# Side-chain recognition in a minibinder for NapD

The target is the chaperone NapD from an unclassified Thalassotalea: MSETQEYHIASFISQIDVSQKDAAMQSIADTPGAEIHASNEQGKVVFTLEADNQGVIGQRADQLKLAPGMLTLAPVYHQYIEE

The starting design is a minibinder of 94 residues: HHHRKIKFTFYVYSKDDNGDDLDVTEVNIEVDADDIDVDNEEQLEALFDYLTSQIPGFGKGIFDYFNGDDDDDAEEALELLRAIFVKHIKKLLQ

Predicted structure:
């Protein structure tokens, strides 16, 4: 039985304060639906958020913007499917 | 099965004429899911390249964000974002 549902995936690049890297990376890892894909020595982090709707992704991104060591957080693209 | 669409929003970051202030523009694109072959990773990579090439300033915004004078870091991030895009389209359609 197919049932309509939305599934949302958004990709982000953030700049973190490298002196607080452990705290910033942990905040991302603790976020439900988050996956860290890469980080570099200058504190750039590529990560994604997945959720059932765009509002949840937005709420979680807003919370991460306030996390210790999170200097900037920039969405790059967001994709989803409607059936 | 013609009604399924994949919806994309791309975020384009730009500076004004004075080089100040970052502005963000959302570019919304729809693709008919029936046009996508999830088993053809080359097609999915080409889709990313095509969509982003149609968005003025998308790449430049990524390079500006890295602000490192060296294009290697930004290019590596774009390659990763492309791979993530492919992985996630497959997940959305499966």

All structures and binding outcomes described here come from computation, not measurement.

## The site

The site lies mainly on the target's β-strands. The binder's first strand pairs with the target's last, forming backbone hydrogen bonds to Val76, His78, Tyr80 and Glu82. The binder's second helix lies near target Ile13 and Lys44, and its third runs across the sheet from Val46 and His37 to Ile9 and Tyr7. Each design below modifies the incumbent, the best design so far, and is compared with it.

## L92K

Binder Leu92, in the third helix, rests against target Tyr7, Ile9, Gln79 and Tyr80. With lysine there, predicted affinity falls. Lys92 reaches only target Tyr7 and Ile81, and binder Leu81 loses its hold on target Tyr77. A charged side chain probably suits this largely nonpolar patch poorly.

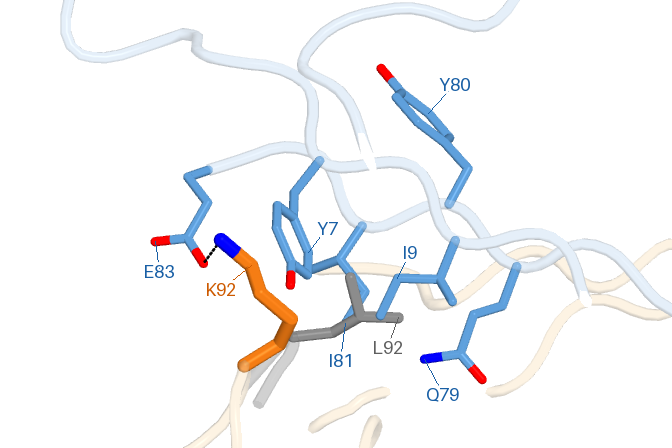
L92K near target Tyr7, Ile9 and Gln79, with the old side chain gray, the new one orange and target residues blue. Dashes in these pictures mark polar contacts in a single prediction; the text follows the consensus of the predictions, so the two can differ.

## F58I and I84T

Binder Phe58, in a loop, touches target Val76, while Ile84 in the third helix touches target His37. The pair of changes is expected to hurt. Thr84 still meets His37, but Ile58 has no steady contact and the backbone bond to target Glu82 disappears. Reduced nonpolar coverage at either position could be responsible.

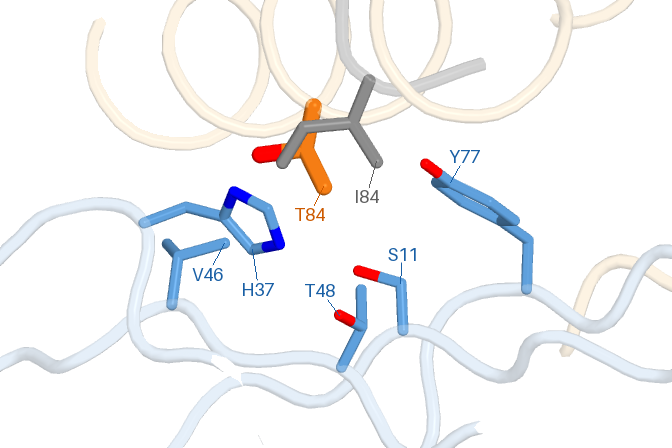
I84T with target His37, Val46 and Thr48.

## H88N

Binder His88 lies in the third helix against target Ile9 and Thr48. Asparagine here is expected to make a stronger binder, and this design becomes the incumbent. Asn88 keeps the Ile9 contact and hydrogen-bonds to target Ser11 and Gln79, while binder Phe85 gains a backbone bond to Gln79. The compact amide, both donor and acceptor, seems to fit these polar groups well enough to outweigh losing the backbone bond to target Glu82.

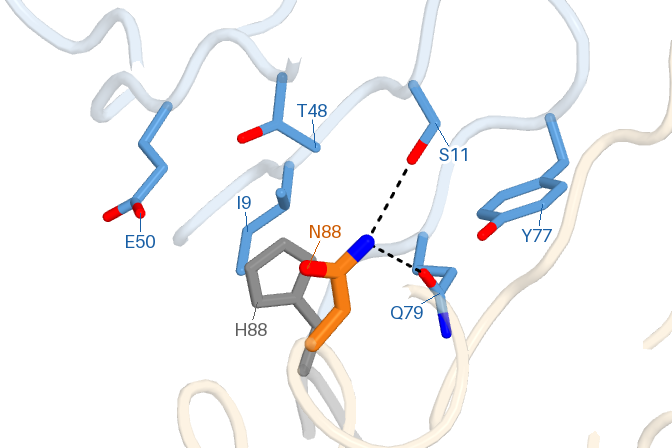
H88N among target Ile9, Ser11, Thr48 and Gln79.

## L92K alongside Asn88

In the new incumbent, binder Leu92 touches target Tyr7, Ile9, Gln79, Tyr80 and Ile81. This time lysine makes predicted affinity fall sharply. Lys92 forms a salt bridge with target Glu83 but leaves Ile9, Gln79 and Tyr80, and binder Phe85 lets go of Gln79. An ion pair at the target's terminus apparently cannot repay the lost packing.

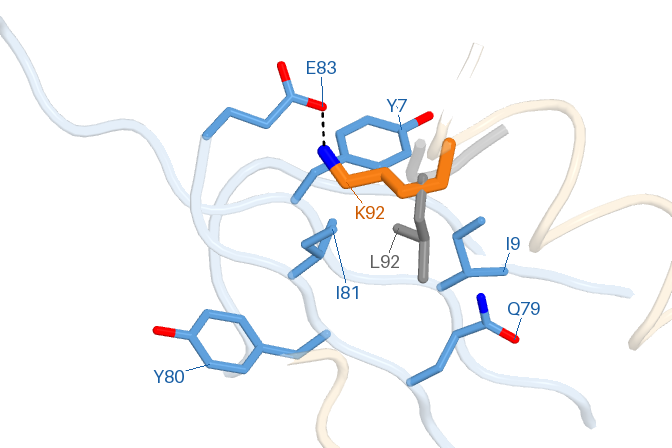
L92K with target Tyr7, Ile9, Ile81 and Glu83.

## F58Y and L92F

Binder Phe58, against target Val76, gains a hydroxyl, and Leu92, on the patch around target Ile9, becomes aromatic. The result is expected to be a weaker binder. Tyr58 hydrogen-bonds to the Val76 backbone and Phe92 retains leucine's partners, yet binder Phe85 loses target Gln79 and binder Phe48 loses target Tyr77. Added bulk may shift the helices, though neither change is tested alone.

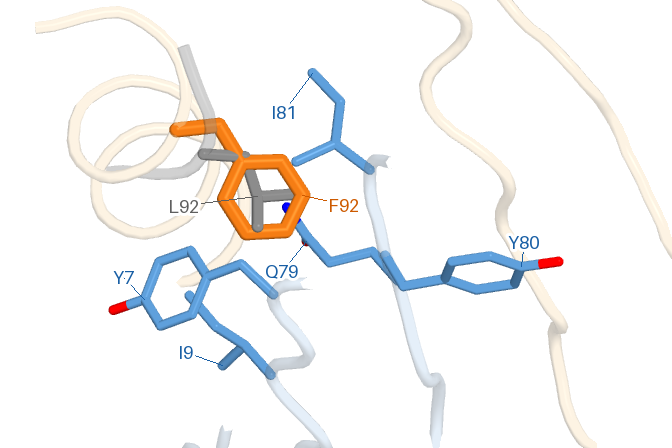
L92F with target Tyr7, Ile9, Gln79, Tyr80 and Ile81.

## T9I and F85I

Binder Thr9 pairs through its backbone with target His78, and Phe85 in the third helix contacts target Tyr77 and Gln79. With isoleucine at both positions, predicted affinity falls. Binder Ile9 adds packing against His78, but Ile85 holds only Tyr77, and Asn88 loses its bond to target Ser11. The smaller, branched residue at 85 may disturb the neighboring polar network.

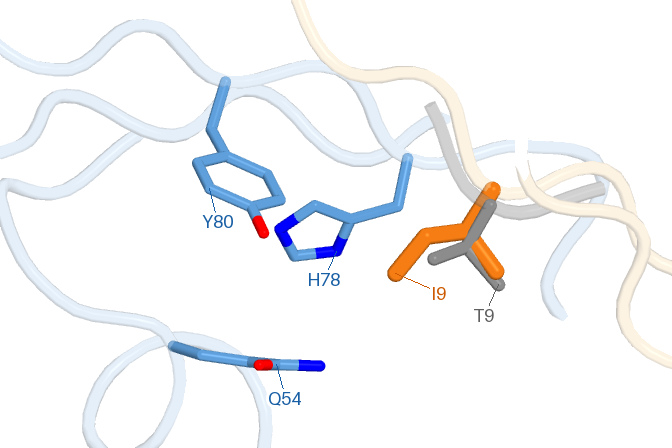
T9I beside target Gln54, His78 and Tyr80.

## R4K and Y13K

Binder Arg4, in the opening loop, touches target Ile81 and forms a salt bridge with Glu83. Binder Tyr13, in the first strand, contacts target Ala74 and Pro75. Lysine at both leaves predicted affinity about the same, and the incumbent stays. Lys4 reproduces arginine's contacts, while Lys13 has no steady partner. Tyr13 may be dispensable, or new contacts, such as binder Tyr11 with target His78, may compensate.

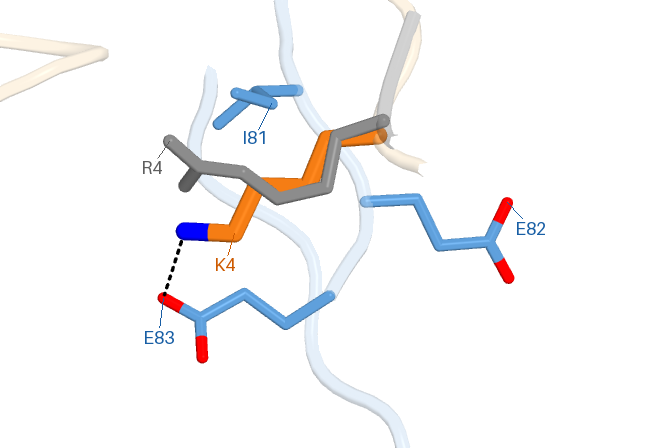
R4K near target Ile81, Glu82 and Glu83.

## L92A

Alanine trims binder Leu92, which spans the patch from target Tyr7 to Ile81, to a methyl group. The change is expected to hurt. Ala92 reaches only Tyr7, and binder Phe48 and Leu81 both part from target Tyr77. Since no charge is introduced, this suggests that the position needs enough nonpolar volume to fill the site.

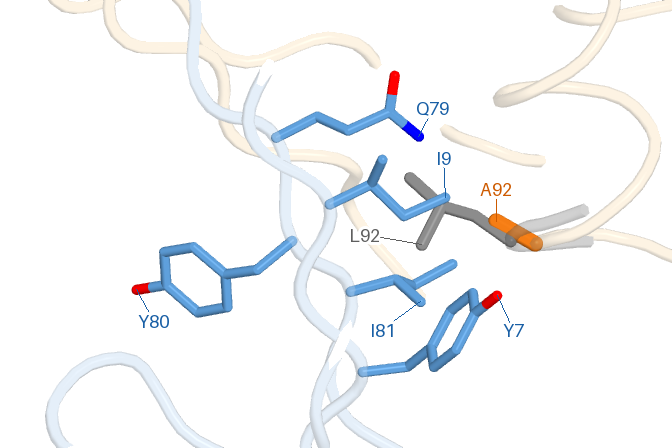
L92A with target Tyr7, Ile9, Gln79, Tyr80 and Ile81.

## K7Y and F66L

Binder Lys7 pairs with target Tyr80 in the sheet, and Phe66 in the second helix touches target Ile13 and Lys44. Predicted affinity holds roughly steady, so neither change is kept. The binder's new Tyr7 preserves the backbone bond and also touches target Glu82, while Leu66 retains only Ile13. Each change may be mild, or the two may cancel.

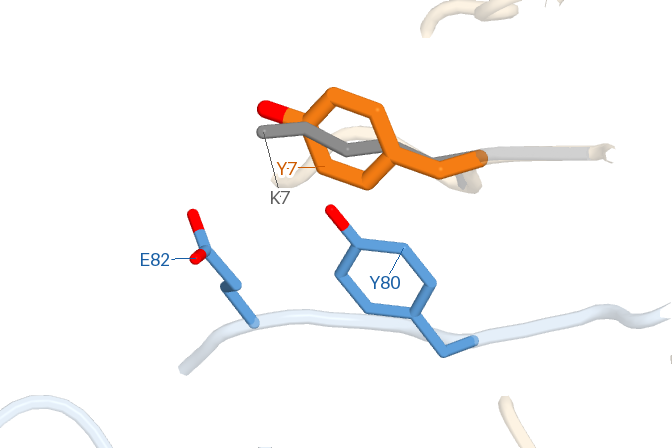
K7Y beside target Tyr80 and Glu82.

## F58H and K87H

Histidine replaces both binder Phe58, which touches target Val76, and Lys87, whose salt bridge links the third helix to target Glu35. A weaker binder is expected. His58 makes no steady contact, and His87 only grazes target Glu35 and His37. Histidine is more polar than phenylalanine and, unlike lysine, mostly neutral, so it plausibly fills neither role.

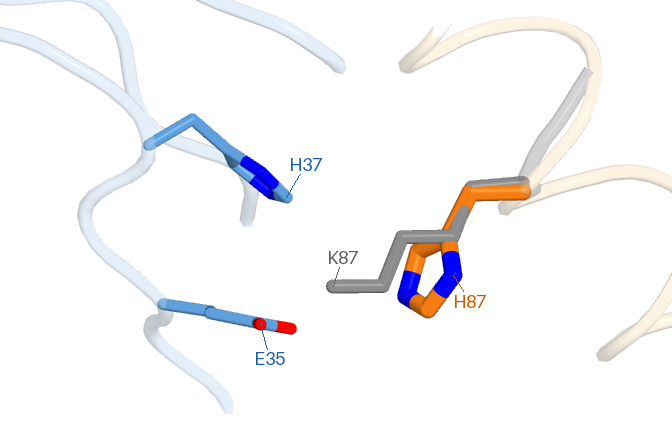
K87H near target Glu35 and His37.

## K7R

Binder Lys7, the strand partner of target Tyr80, becomes arginine. No appreciable change in affinity is predicted, and lysine stays. Arg7 keeps the backbone bond and adds a salt bridge to target Glu82, which may be too exposed to water to contribute much.

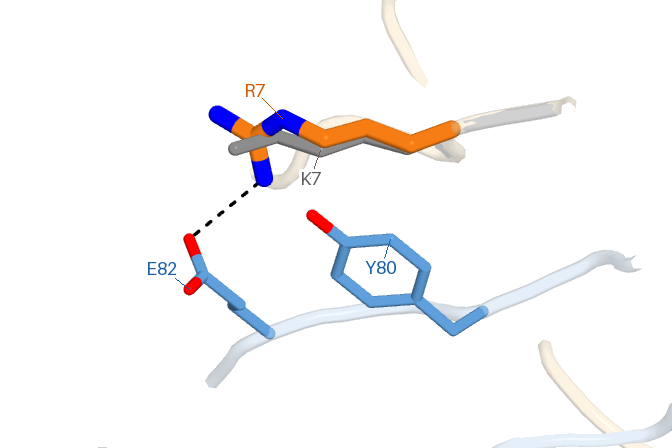
K7R beside target Tyr80 and Glu82.

## H3N

Binder His3, in the opening loop, has no steady contact with the target. Asparagine is expected to be neutral and is not adopted. It too stays clear of the target, which probably explains the indifference.

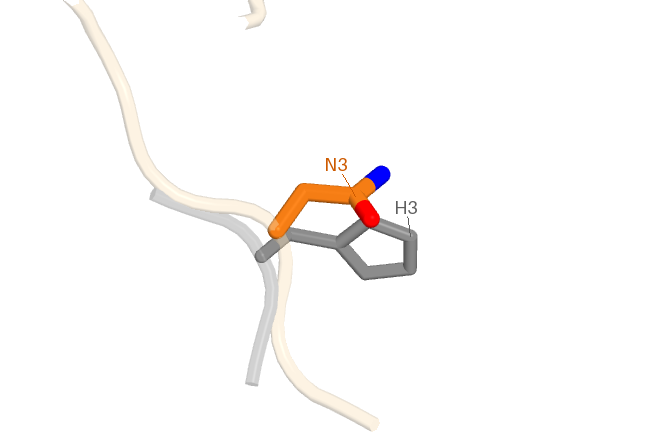
H3N, with no target residue close enough to draw.

## L22V and A33V

Binder Leu22, in the second strand, has no steady target contact, and loop residue Ala33 just brushes target Ile81. With valine at both, predicted affinity rises, giving a new incumbent. The contacts remain essentially as they were and do not explain the gain.

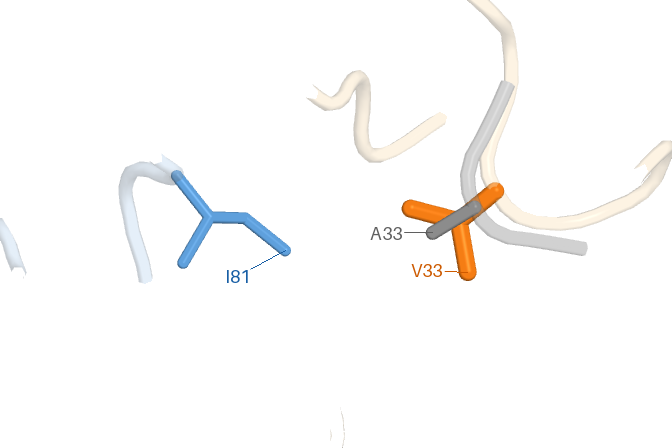
A33V near target Ile81.

## I62L and G68I

Binder Ile62, in the second helix, touches target Ile13 and Val76, while Gly68 in the following loop has no steady partner. Together the changes are expected to help, and both pass into the incumbent. Leu62 keeps the same partners, and Ile68 lies against target Lys44, whose long hydrocarbon stem can accept nonpolar packing. Binder Phe66 gains target Ser14 and Gln15, largely at the expense of binder Tyr65, plus a backbone bond to Lys44. This rearrangement may underlie the gain, but neither change can claim it alone.

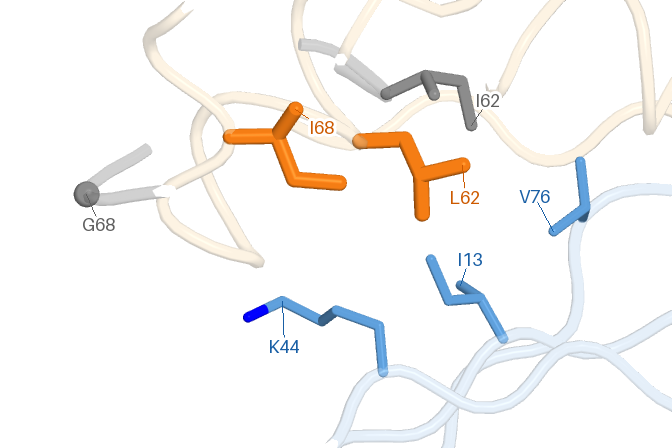
I62L and G68I with target Ile13, Lys44 and Val76.

## Y11V and L92G

Binder Tyr11, in the first strand, covers target Pro75, Val76 and Tyr77, and Leu92 fills the patch around target Ile9. Shrinking both is expected to give a much weaker binder. Val11 keeps the backbone bond to Val76 but loses Tyr77, and Gly92 scarcely reaches the target. Packing is stripped from separate parts of the interface, and glycine may also loosen the helix end.

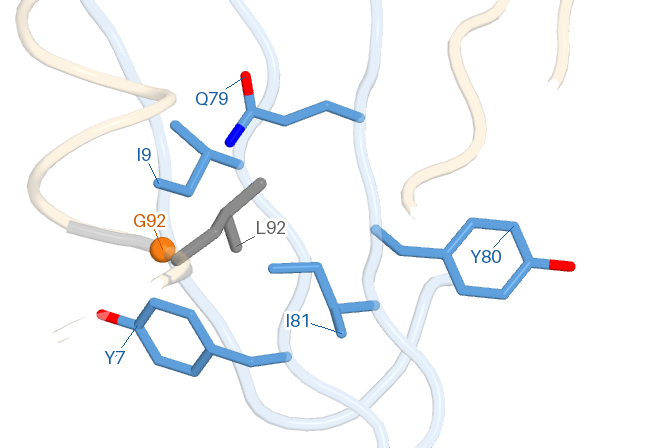
L92G with target Tyr7, Ile9, Gln79, Tyr80 and Ile81.

## F66Y and I84S

Binder Phe66 now sits among target Ile13, Ser14, Gln15, Lys44, Thr72 and Ala74, and Ile84 touches target His37. Predicted affinity falls steeply when both become hydroxyl-bearing residues. Tyr66 hydrogen-bonds to the backbones of Ile13 and Ala74, and Ser84 to His37. However, the backbone bond to Lys44 is lost, as are binder Phe48's contact and Leu81's bond with target Tyr77. The new bonds probably fail to repay the cost of taking hydroxyls out of water and disturbing the packing.

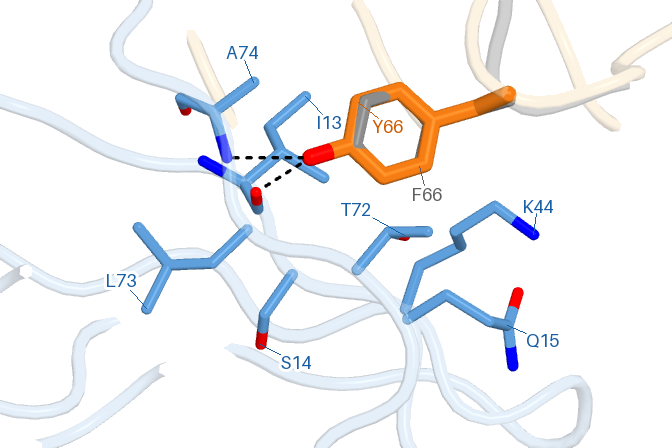
F66Y among target Ile13, Gln15, Lys44 and Ala74.

## N88Y and L93M

Binder Asn88 hydrogen-bonds to target Ser11 and Gln79, while Leu93, near the end of the third helix, only skims target Ile81. These changes are expected to hurt. Tyr88 bonds to target Glu35 and Thr48 instead, binder Phe85 loses Gln79, and Met93 has no steady contact. Like the original histidine, the ring lies against Thr48, suggesting that larger residues miss the site asparagine reaches, although Met93 may share the blame.

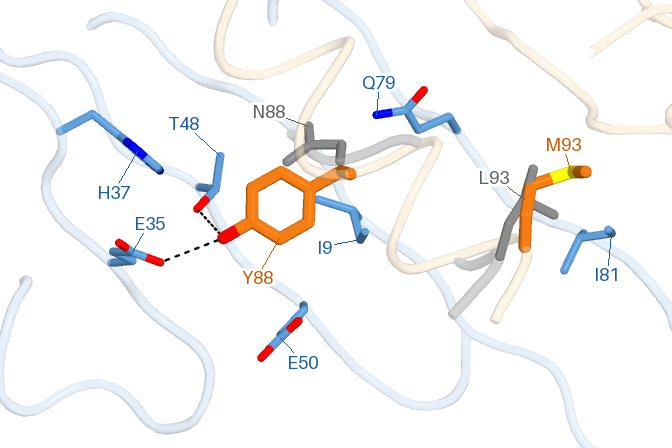
N88Y and L93M with target Ile9, Glu35, Thr48, Gln79 and Ile81.

## What this target asks of a binder

The best design carries L22V, A33V, I62L, G68I and H88N. It is predicted to bind far more strongly than the starting design, with a confidently modelled interface.

Its sequence is: HHHRKIKFTFYVYSKDDNGDDVDVTEVNIEVDVDDIDVDNEEQLEALFDYLTSQIPGFGKGLFDYFNIDDDDDAEEALELLRAIFVKNIKKLLQ

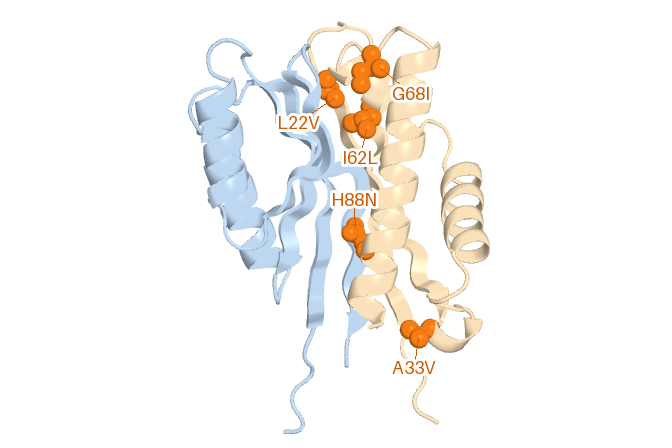
The final complex, with the target pale blue, the binder pale orange and side chains that differ from the start as orange spheres.

The predictions favor a binder that extends the target's sheet through backbone bonds from positions 7, 9 and 11, with some side-chain freedom at 7. Around target Val76 and Tyr77, they favor nonpolar and aromatic coverage from binder Tyr11, Phe48, Phe58, Leu81 and Phe85. Near target Ile13 and Lys44, the preferred combination is binder Leu62, Phe66 and Ile68.

Along the third helix, the clearest preferences are for a small amide at 88, bonding to target Ser11 and Gln79, and for leucine at 92, filling the patch around target Tyr7 and Ile9. Evidence from paired changes also supports a nonpolar residue at 84, against target His37, and lysine at 87, facing target Glu35.

The predictions argue against charged or very small residues at 92, rings at 88, and trading nonpolar packing for extra hydrogen bonds or peripheral salt bridges.